# Mutating a nanobody against UPF0102 protein EDD72_12213

A loop tryptophan, with its broad aromatic face, was the most distinctive residue of this site on UPF0102 protein EDD72_12213 from Bacillaceae. All structures and all changes in binding described here were computed, not measured.

Target: MTIQRKILGKWGEEKAKEYLLSQGYVLIEENWRTRYGELDLIMLDQGTVVFIEVRTKSNLHYGKAIESIDQRKQHKLLLTAQAFLQSKKWWDRPIRFDMVSLDKIQGVYHIQHVKDIINY

Starting nanobody: QVQLQESGGGLVQPGGSLRLSCAASGSLLGFQFVGWYRQAPGKQRELVAAITLIDGTKYADSVKGRFTISRDNAKNTVYLQMNSLKPEDTAVYYCTARRWSSTDNYWGQGTQVTVSS

Structure prediction before any mutation:
């Protein structure tokens, strides 16, 4: 991964965080890491703990991000989320998995927020 | 819809043991936790034990050291090993599970455990 991709990824996470804060979400943690994987953003949406996967894309033709999360990535997200909940001793909190995608269209980044992205 | 099927209940003497099983019709990965609640006649339903997909466990104080919850992902089954049973453990035991994006639990039909001389 190039330095430019790392900078773009960090920029995307900051923009996603700013956007969600503007929508009334409250930050809990960011870049939370375990042996199972990493969670990009963990935020509170009116009592619901939301685990947010952030993606940044510069492709004009790219479609919906939800179809690009394979089962291996979903499994890592579930394991990592469970580790986070256990670290807080939270057994009875409503939770949700979301994606925030930043797509560059005609020189401008557009934010797409997709709720409930995990299939069982 | 996911279904939960309990088994292993029955009549046992005080000090005895039973092993309850809860077979899920789908992958245990679909649940934030799976566990057991019990309800004695005239009492509120209470948590007995729960287990997560990374083997975190929670027990009611009244069963700590006597009951052990475990899981077998290959069989999509959760077990409750109940040792040193007491008459106050007499209840209907329900398997329960919570999906990740829900505050509502799925429930099994229940299995009777009776601890009596």
């Amino acid at each position: 991964m190039t330095i430019q991709r790392k900078i773009l990824g960090k920029w995307g996470e900051e923009k996603a965080k700013e956007y969600l804060l503007s929508q009334g979400y409250v930050l809990i943690e960011e870049n939370w890491r375990t042996r199972y994987g990493e969670l990009d953003l963990i935020m509170l949406d009116q009592g619901t703990v939301v685990f947010i996967e952030v993606r940044t894309k510069s492709n004009l033709h790219y479609g919906k991000a939800i179809e690009s999360i394979d089962q291996r990535k979903q499994h890592k997200l579930l394991l990592t989320a469970q580790a986070f909940l256990q670290s807080k001793k939270w057994w009875d909190r409503p939770i949700r998995f979301d994606m925030v995608s930043l797509d560059k269209i005609q020189g401008v980044y557009h934010i797409q927020h997709v709720k409930d992205i995990i299939n069982y | 819809q996911v279904q939960l099927q309990e088994s292993g209940g029955g009549l046992v003497q005080p000090g005895g043991s039973l092993r309850l099983s809860c077979a899920a019709s789908g992958s245990l990965l679909g649940f934030q936790f799976v566990g057991w609640y019990r309800q004695a006649p005239g009492k509120q339903r209470e948590l007995v034990a729960a287990i997560t997909l990374i083997d975190g466990t929670k027990y009611a104080d009244s069963v700590k050291g006597r009951f052990t919850i475990s899981r077998d992902n290959a069989k999509n089954t959760v077990y409750l090993q109940m040792n040193s049973l007491k008459p106050e453990d007499t209840a209907v035991y329900y398997c329960t599970a919570r999906r990740w994006s829900s505050t509502d639990n799925y429930w099994g039909q229940g299995t009777q455990v009776t601890v009596s001389s």

Numbering runs sequentially along each chain. Initially, binder F33, A50, T52 and K58 gathered around that tryptophan, target W91, while CDR2 met a helix and CDR3 reached a strand.

## F33Y, A50E, R98K

When it came to F33Y, A50E and R98K, predicted binding got worse. Binder F33 and A50 had rested against target W91, but Y33 only grazed it and E50 found no steady partner. In CDR3, K98 lost arginine's salt bridge to target D92. Any of these losses could have mattered, and the starting design remained the parent sequence.

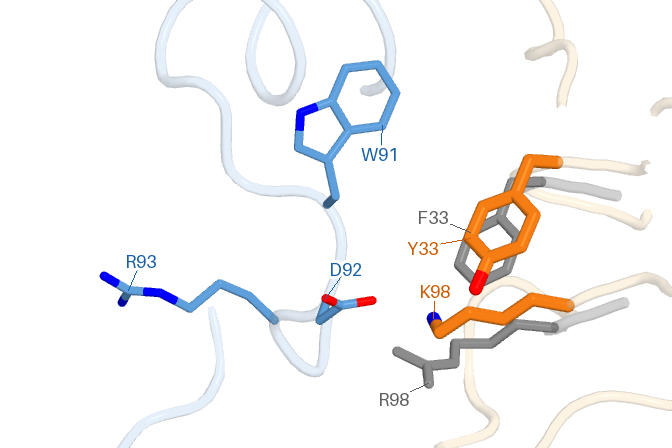
R98K and F33Y near target W91, D92 and R93, with old side chains gray, new ones orange and target residues blue. In every panel, a dashed line is a polar contact in that particular model; the text follows the consensus of the predictions, so the two can differ.

## F33I, T52I, G56V

With F33I, T52I and G56V, the modelled complex seemed more tightly bound. Both isoleucines lay against target W91, and although T52's hydrogen bond to target Q86 disappeared, V56 covered target Q82 and Q86, where glycine had offered little.

The pose also shifted, and binder Q32 gained a hydrogen bond to the target R93 backbone. A better hydrophobic fit was plausible, though no single mutation could take credit. This variant became the parent sequence.

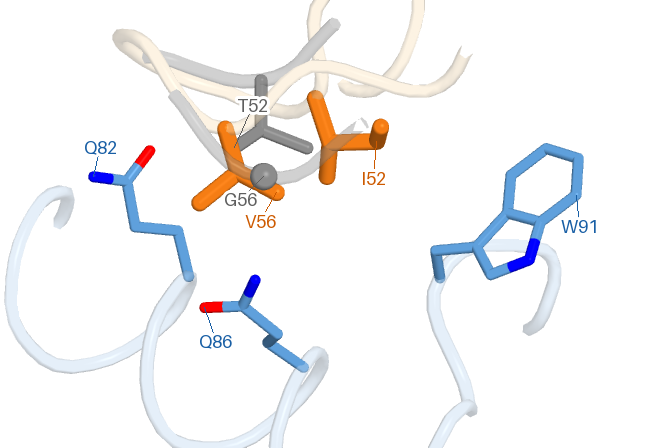
T52I and G56V beside target Q82, Q86 and W91.

## S101T

Against the new parent sequence, S101T was predicted to lose heavily on binding. This CDR3 serine had paired backbone to backbone with target I95, whereas threonine made no lasting contact. Its extra methyl may have hindered close approach to the strand.

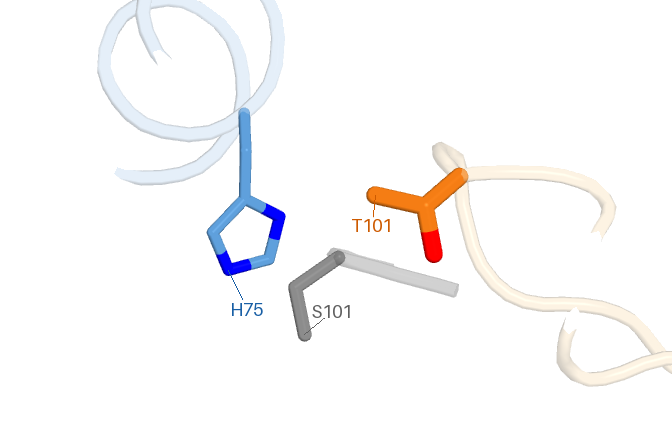
S101T with target H75, the old binder overlaid on the new pose.

## L29H

L29H in CDR1 yielded a much looser predicted binder. Histidine touched target Y120 just as leucine had, and binder R98 even gained a hydrogen bond to the target R93 backbone. The contacts did not explain the drop.

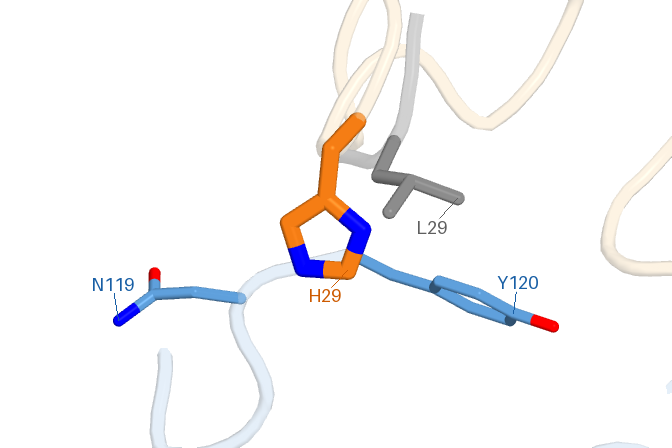
L29H near target N119 and Y120, the old binder overlaid on the new pose.

## L53Y, D55G, S102Y

The binder was altered by L53Y, D55G and S102Y, and its computed grip loosened sharply. No reliable pose emerged. In the parent sequence, L53 sat against target A81, Q82 and I95, D55 hydrogen-bonded to target Q82, and S102 only brushed target P94. Crowding by Y53 or loss of the aspartate could have unsettled CDR2.

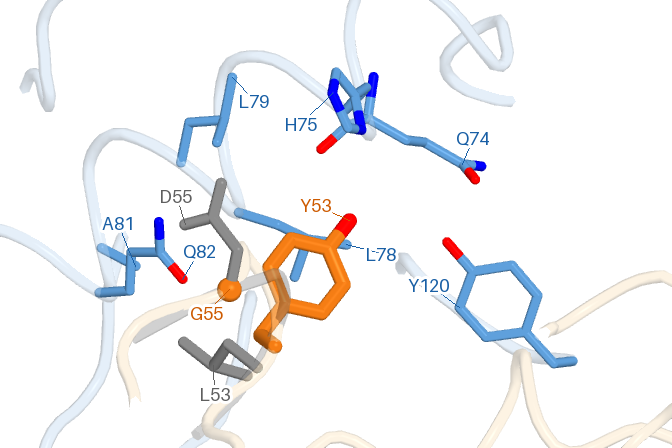
L53Y and D55G overlaid on the parent pose, near target L78, A81 and Q82.

## I54L, D55N, S101P

With I54L, D55N and S101P made, recognition was expected to deteriorate badly, and the binder could not be placed with confidence. Binder I54 had lain along target H75, L78 and L79, next to D55's bonds to target Q82. Proline lacks a backbone NH and restricts the chain, so it may have disrupted the pairing with target I95.

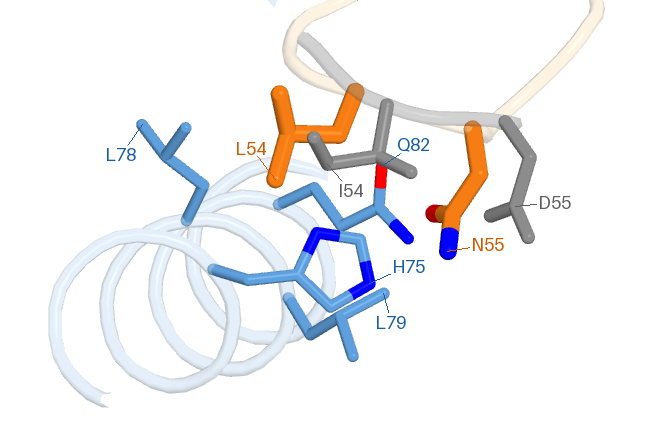
I54L and D55N overlaid on the parent pose, near target H75, L78, L79 and Q82.

## L53S, I54L, W100L

As for L53S, I54L and W100L, predicted binding got far worse, leaving the pose uncertain. Binder W100 had spanned target L78, I95, F97, I118 and Y120. Shrinking both it and L53 probably left too little hydrophobic surface to cover that patch.

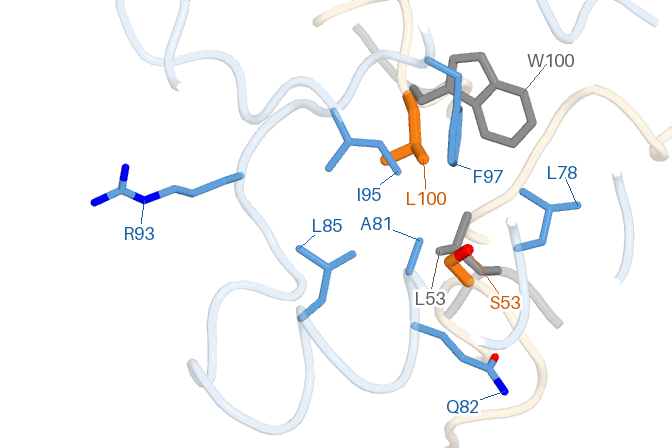
W100L and L53S overlaid on the parent pose, near target L78, I95 and F97.

## L53R, D55G, S102G

With L53R, D55G and S102G, the modelled complex seemed far more loosely bound and had no dependable geometry. Arginine would have brought charge toward nonpolar target A81 and I95, while G55 removed a side chain bonded to target Q82. Two new glycines may also have made the loops floppier.

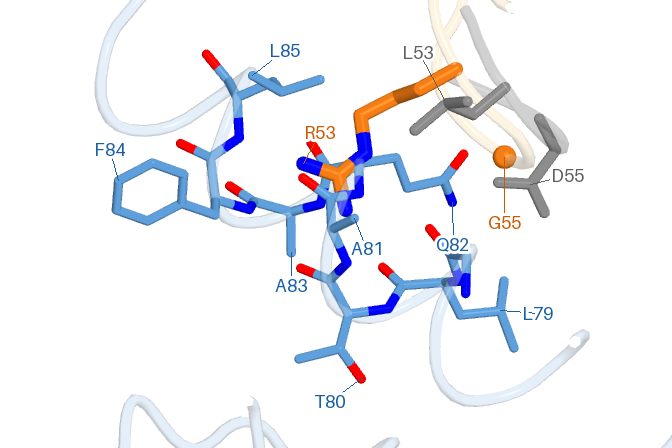
L53R and D55G overlaid on the parent pose, along target L78 through L85.

## I33V, I52M, T103Y

Against the parent sequence, I33V, I52M and T103Y lost by a wide margin in predicted binding. V33 and M52 still met target W91, and Y103 leaned on target P94, which threonine had only skimmed. However, the pose moved, taking binder L53 from target A81 and I95 to L78 and L79. That displacement may have outweighed the added packing.

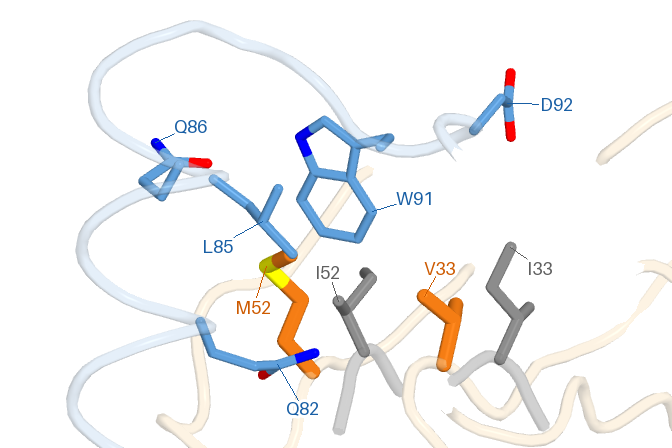
I52M and I33V near target Q82, L85 and W91.

## D55Y

D55Y alone yielded a far weaker predicted binder with no trustworthy pose. The aspartate had hydrogen-bonded to target Q82 through both backbone and side chain. A bulky phenol presumably could not reproduce that compact polar arrangement.

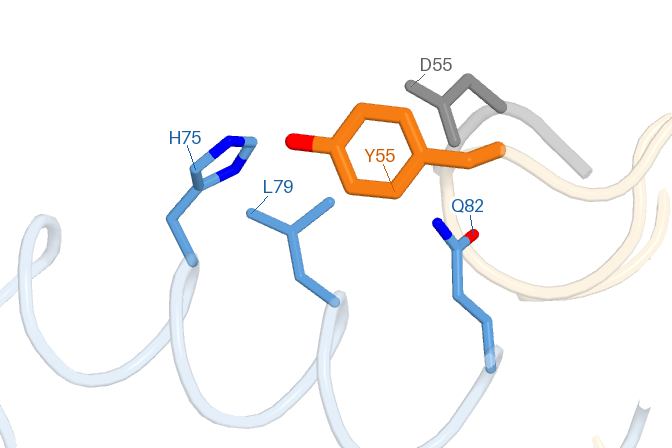
D55Y overlaid on the parent pose, near target H75, L79 and Q82.

## V56A

The binder was altered by V56A, and its predicted grip tightened. Alanine kept valine's packing against target Q82 and Q86 and added a backbone hydrogen bond to Q82. Binder S101 also regained a bond to target D116, seen in the starting design. The smaller side chain may have let CDR2 settle closer to the helix. This variant became the parent sequence.

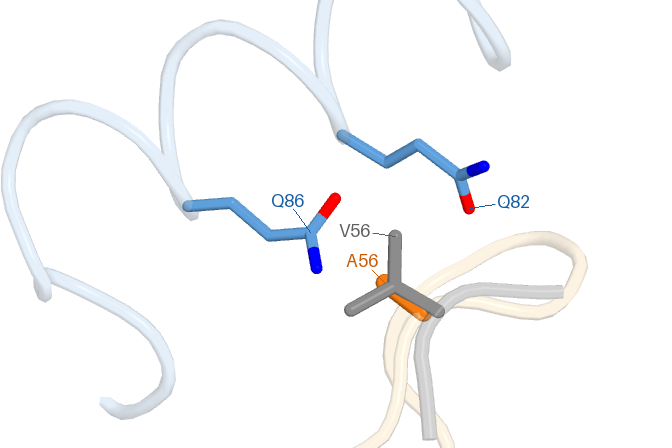
V56A beside target Q82 and Q86.

## G30H, I54F, S101Y

Once G30H, I54F and S101Y were made, computed recognition deteriorated severely, with no convincing pose. Binder G30 had hardly reached target Y120, but I54 had fitted against the helix and S101 had bonded to target I95 and D116. Aromatic rings may have been too large for those two close contacts.

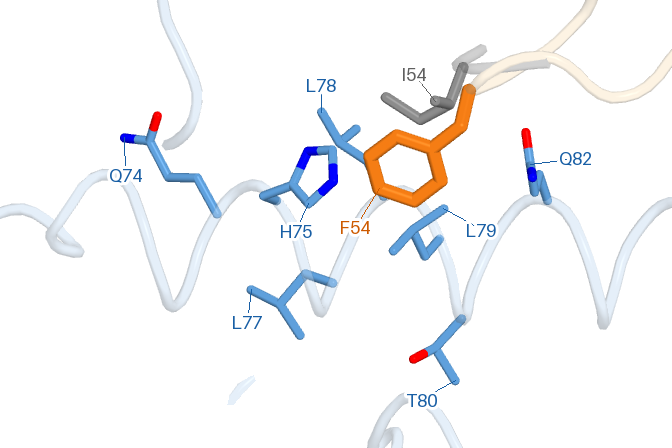
I54F overlaid on the parent pose, near target H75, L78, L79 and Q82.

## L29F, L53V, I54L

For L29F, L53V and I54L, predicted binding got much worse, and placement was unreliable. The original residues had touched target Y120, I95 and the helix. All three replacements were hydrophobic, which suggested that shape mattered as well as greasiness.

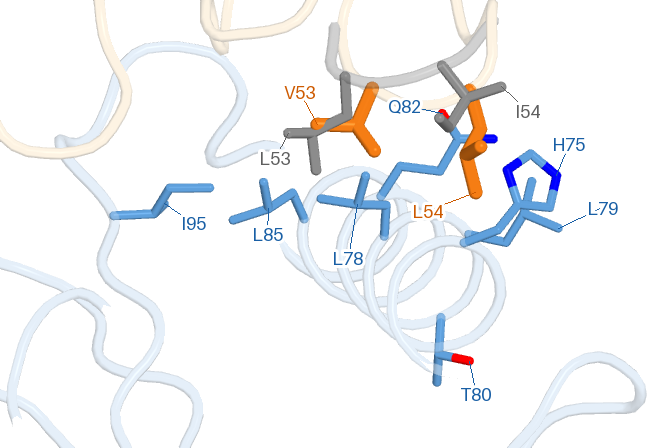
I54L and L53V overlaid on the parent pose, near target L78, Q82 and I95.

## Q32W

With Q32W in CDR1, the modelled complex seemed much more loosely bound. Glutamine had hydrogen-bonded to the backbone of target R93 and I95. Tryptophan instead packed against target L85, W91, R93 and I95, while binder W100 lost target F97 and binder S101 lost its strand pairing. Extra bulk apparently could not replace well-placed polar bonds.

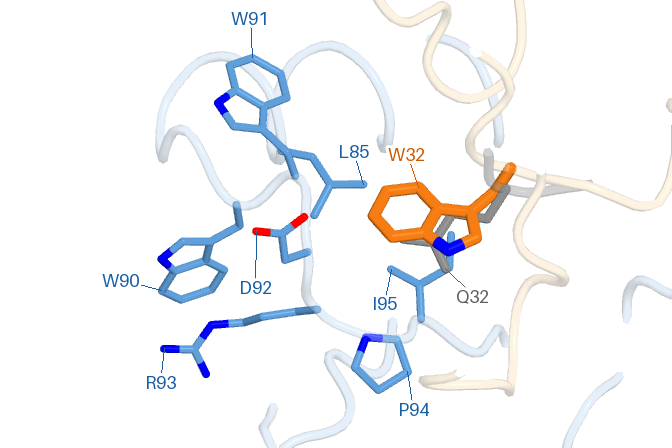
Q32W among target L85, W91, R93 and I95.

## Q32Y, L53F, A56I

Against the parent sequence, Q32Y, L53F and A56I were predicted to lose badly. Y32 bonded to the backbone of target W90 instead of R93 and I95, while F53 added target L78 and I56 added target W91. Meanwhile, binder I33 and L47 came away from W91, so the larger residues may have displaced useful contacts.

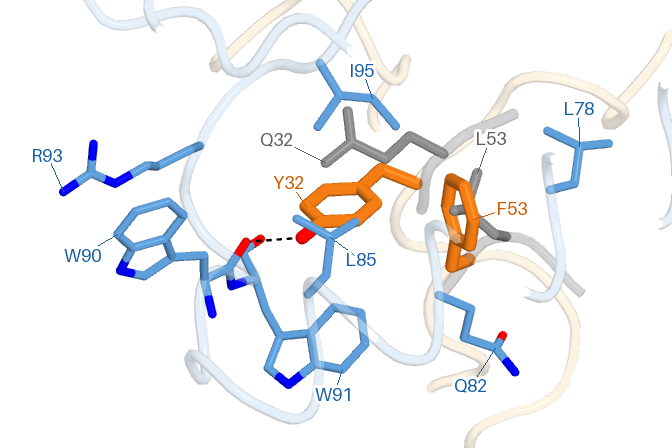
L53F and Q32Y near target L78, Q82, W90 and W91.

## L29V, S101V, S102W

L29V, S101V and S102W yielded a much looser predicted binder whose pose was unresolved. Valine lacked the hydroxyl that S101 could offer target D116 and, like threonine earlier, branched close to the backbone. Shortening L29 by target Y120 or enlarging S102 by target P94 could also have contributed.

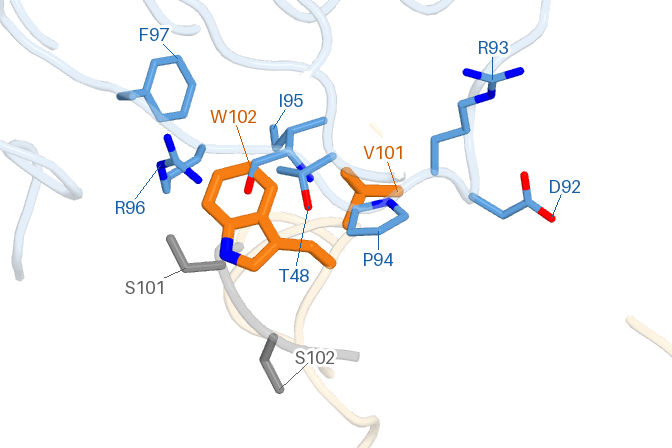
S102W and S101V overlaid on the parent pose, near target P94, I95 and R96.

## L53I, I54L, T103Y

The binder was altered by L53I, I54L and T103Y, and its computed grip loosened greatly, with no credible pose. The CDR2 mutations only moved branch points against the helix, again hinting at a shape requirement. However, T103Y, beside target P94, could equally have been responsible.

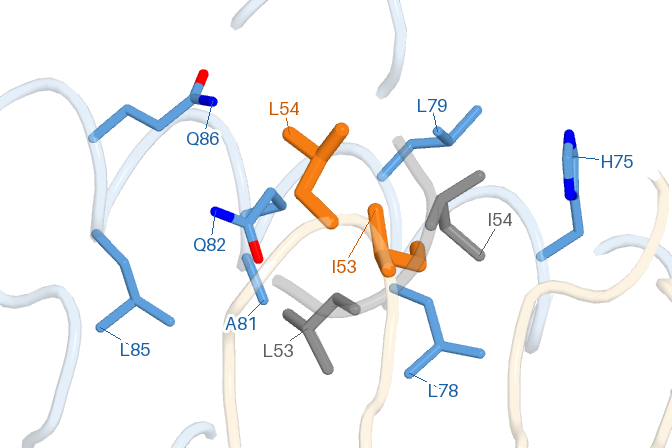
L53I and I54L near target H75, L78, A81 and Q82.

## What this target wanted

The best design was the V56A variant, carrying F33I, T52I and G56A relative to the start. It was predicted to bind far better than the starting nanobody, with a confidently modelled interface.

Final sequence: QVQLQESGGGLVQPGGSLRLSCAASGSLLGFQIVGWYRQAPGKQRELVAAIILIDATKYADSVKGRFTISRDNAKNTVYLQMNSLKPEDTAVYYCTARRWSSTDNYWGQGTQVTVSS

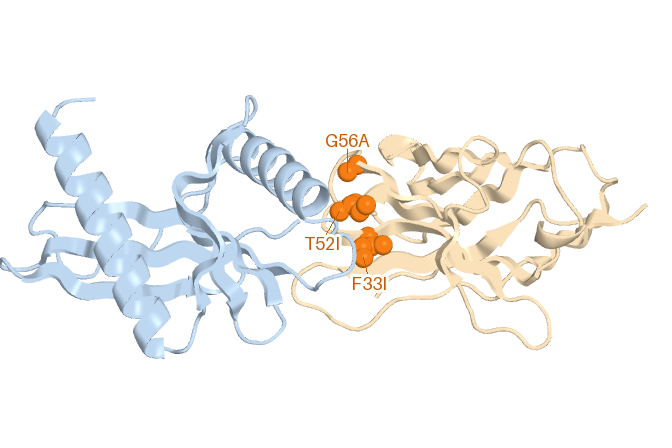
The whole final complex, with the target pale blue, the binder pale orange and side chains differing from the start as orange spheres.

The predictions favored aliphatic packing around target W91, supplied by binder I33, I52, K58 and framework L47. Along the helix, they favored hydrophobic L53 and I54, compact polar D55 and small A56, with the last three all hydrogen-bonding to target Q82.

Around the strand, the favored binder kept Q32's amide for the target backbone, a small S101 for target I95 and D116, and W100's broad ring across the hydrophobic patch. Leucine was preferred to histidine at binder position 29.

The clearest mutations to avoid were L29H, Q32W, D55Y and S101T, each sharply unfavorable alone in the predictions. Every variant that changed binder L53, I54 or W100 also fared poorly, although those positions were only ever changed alongside others.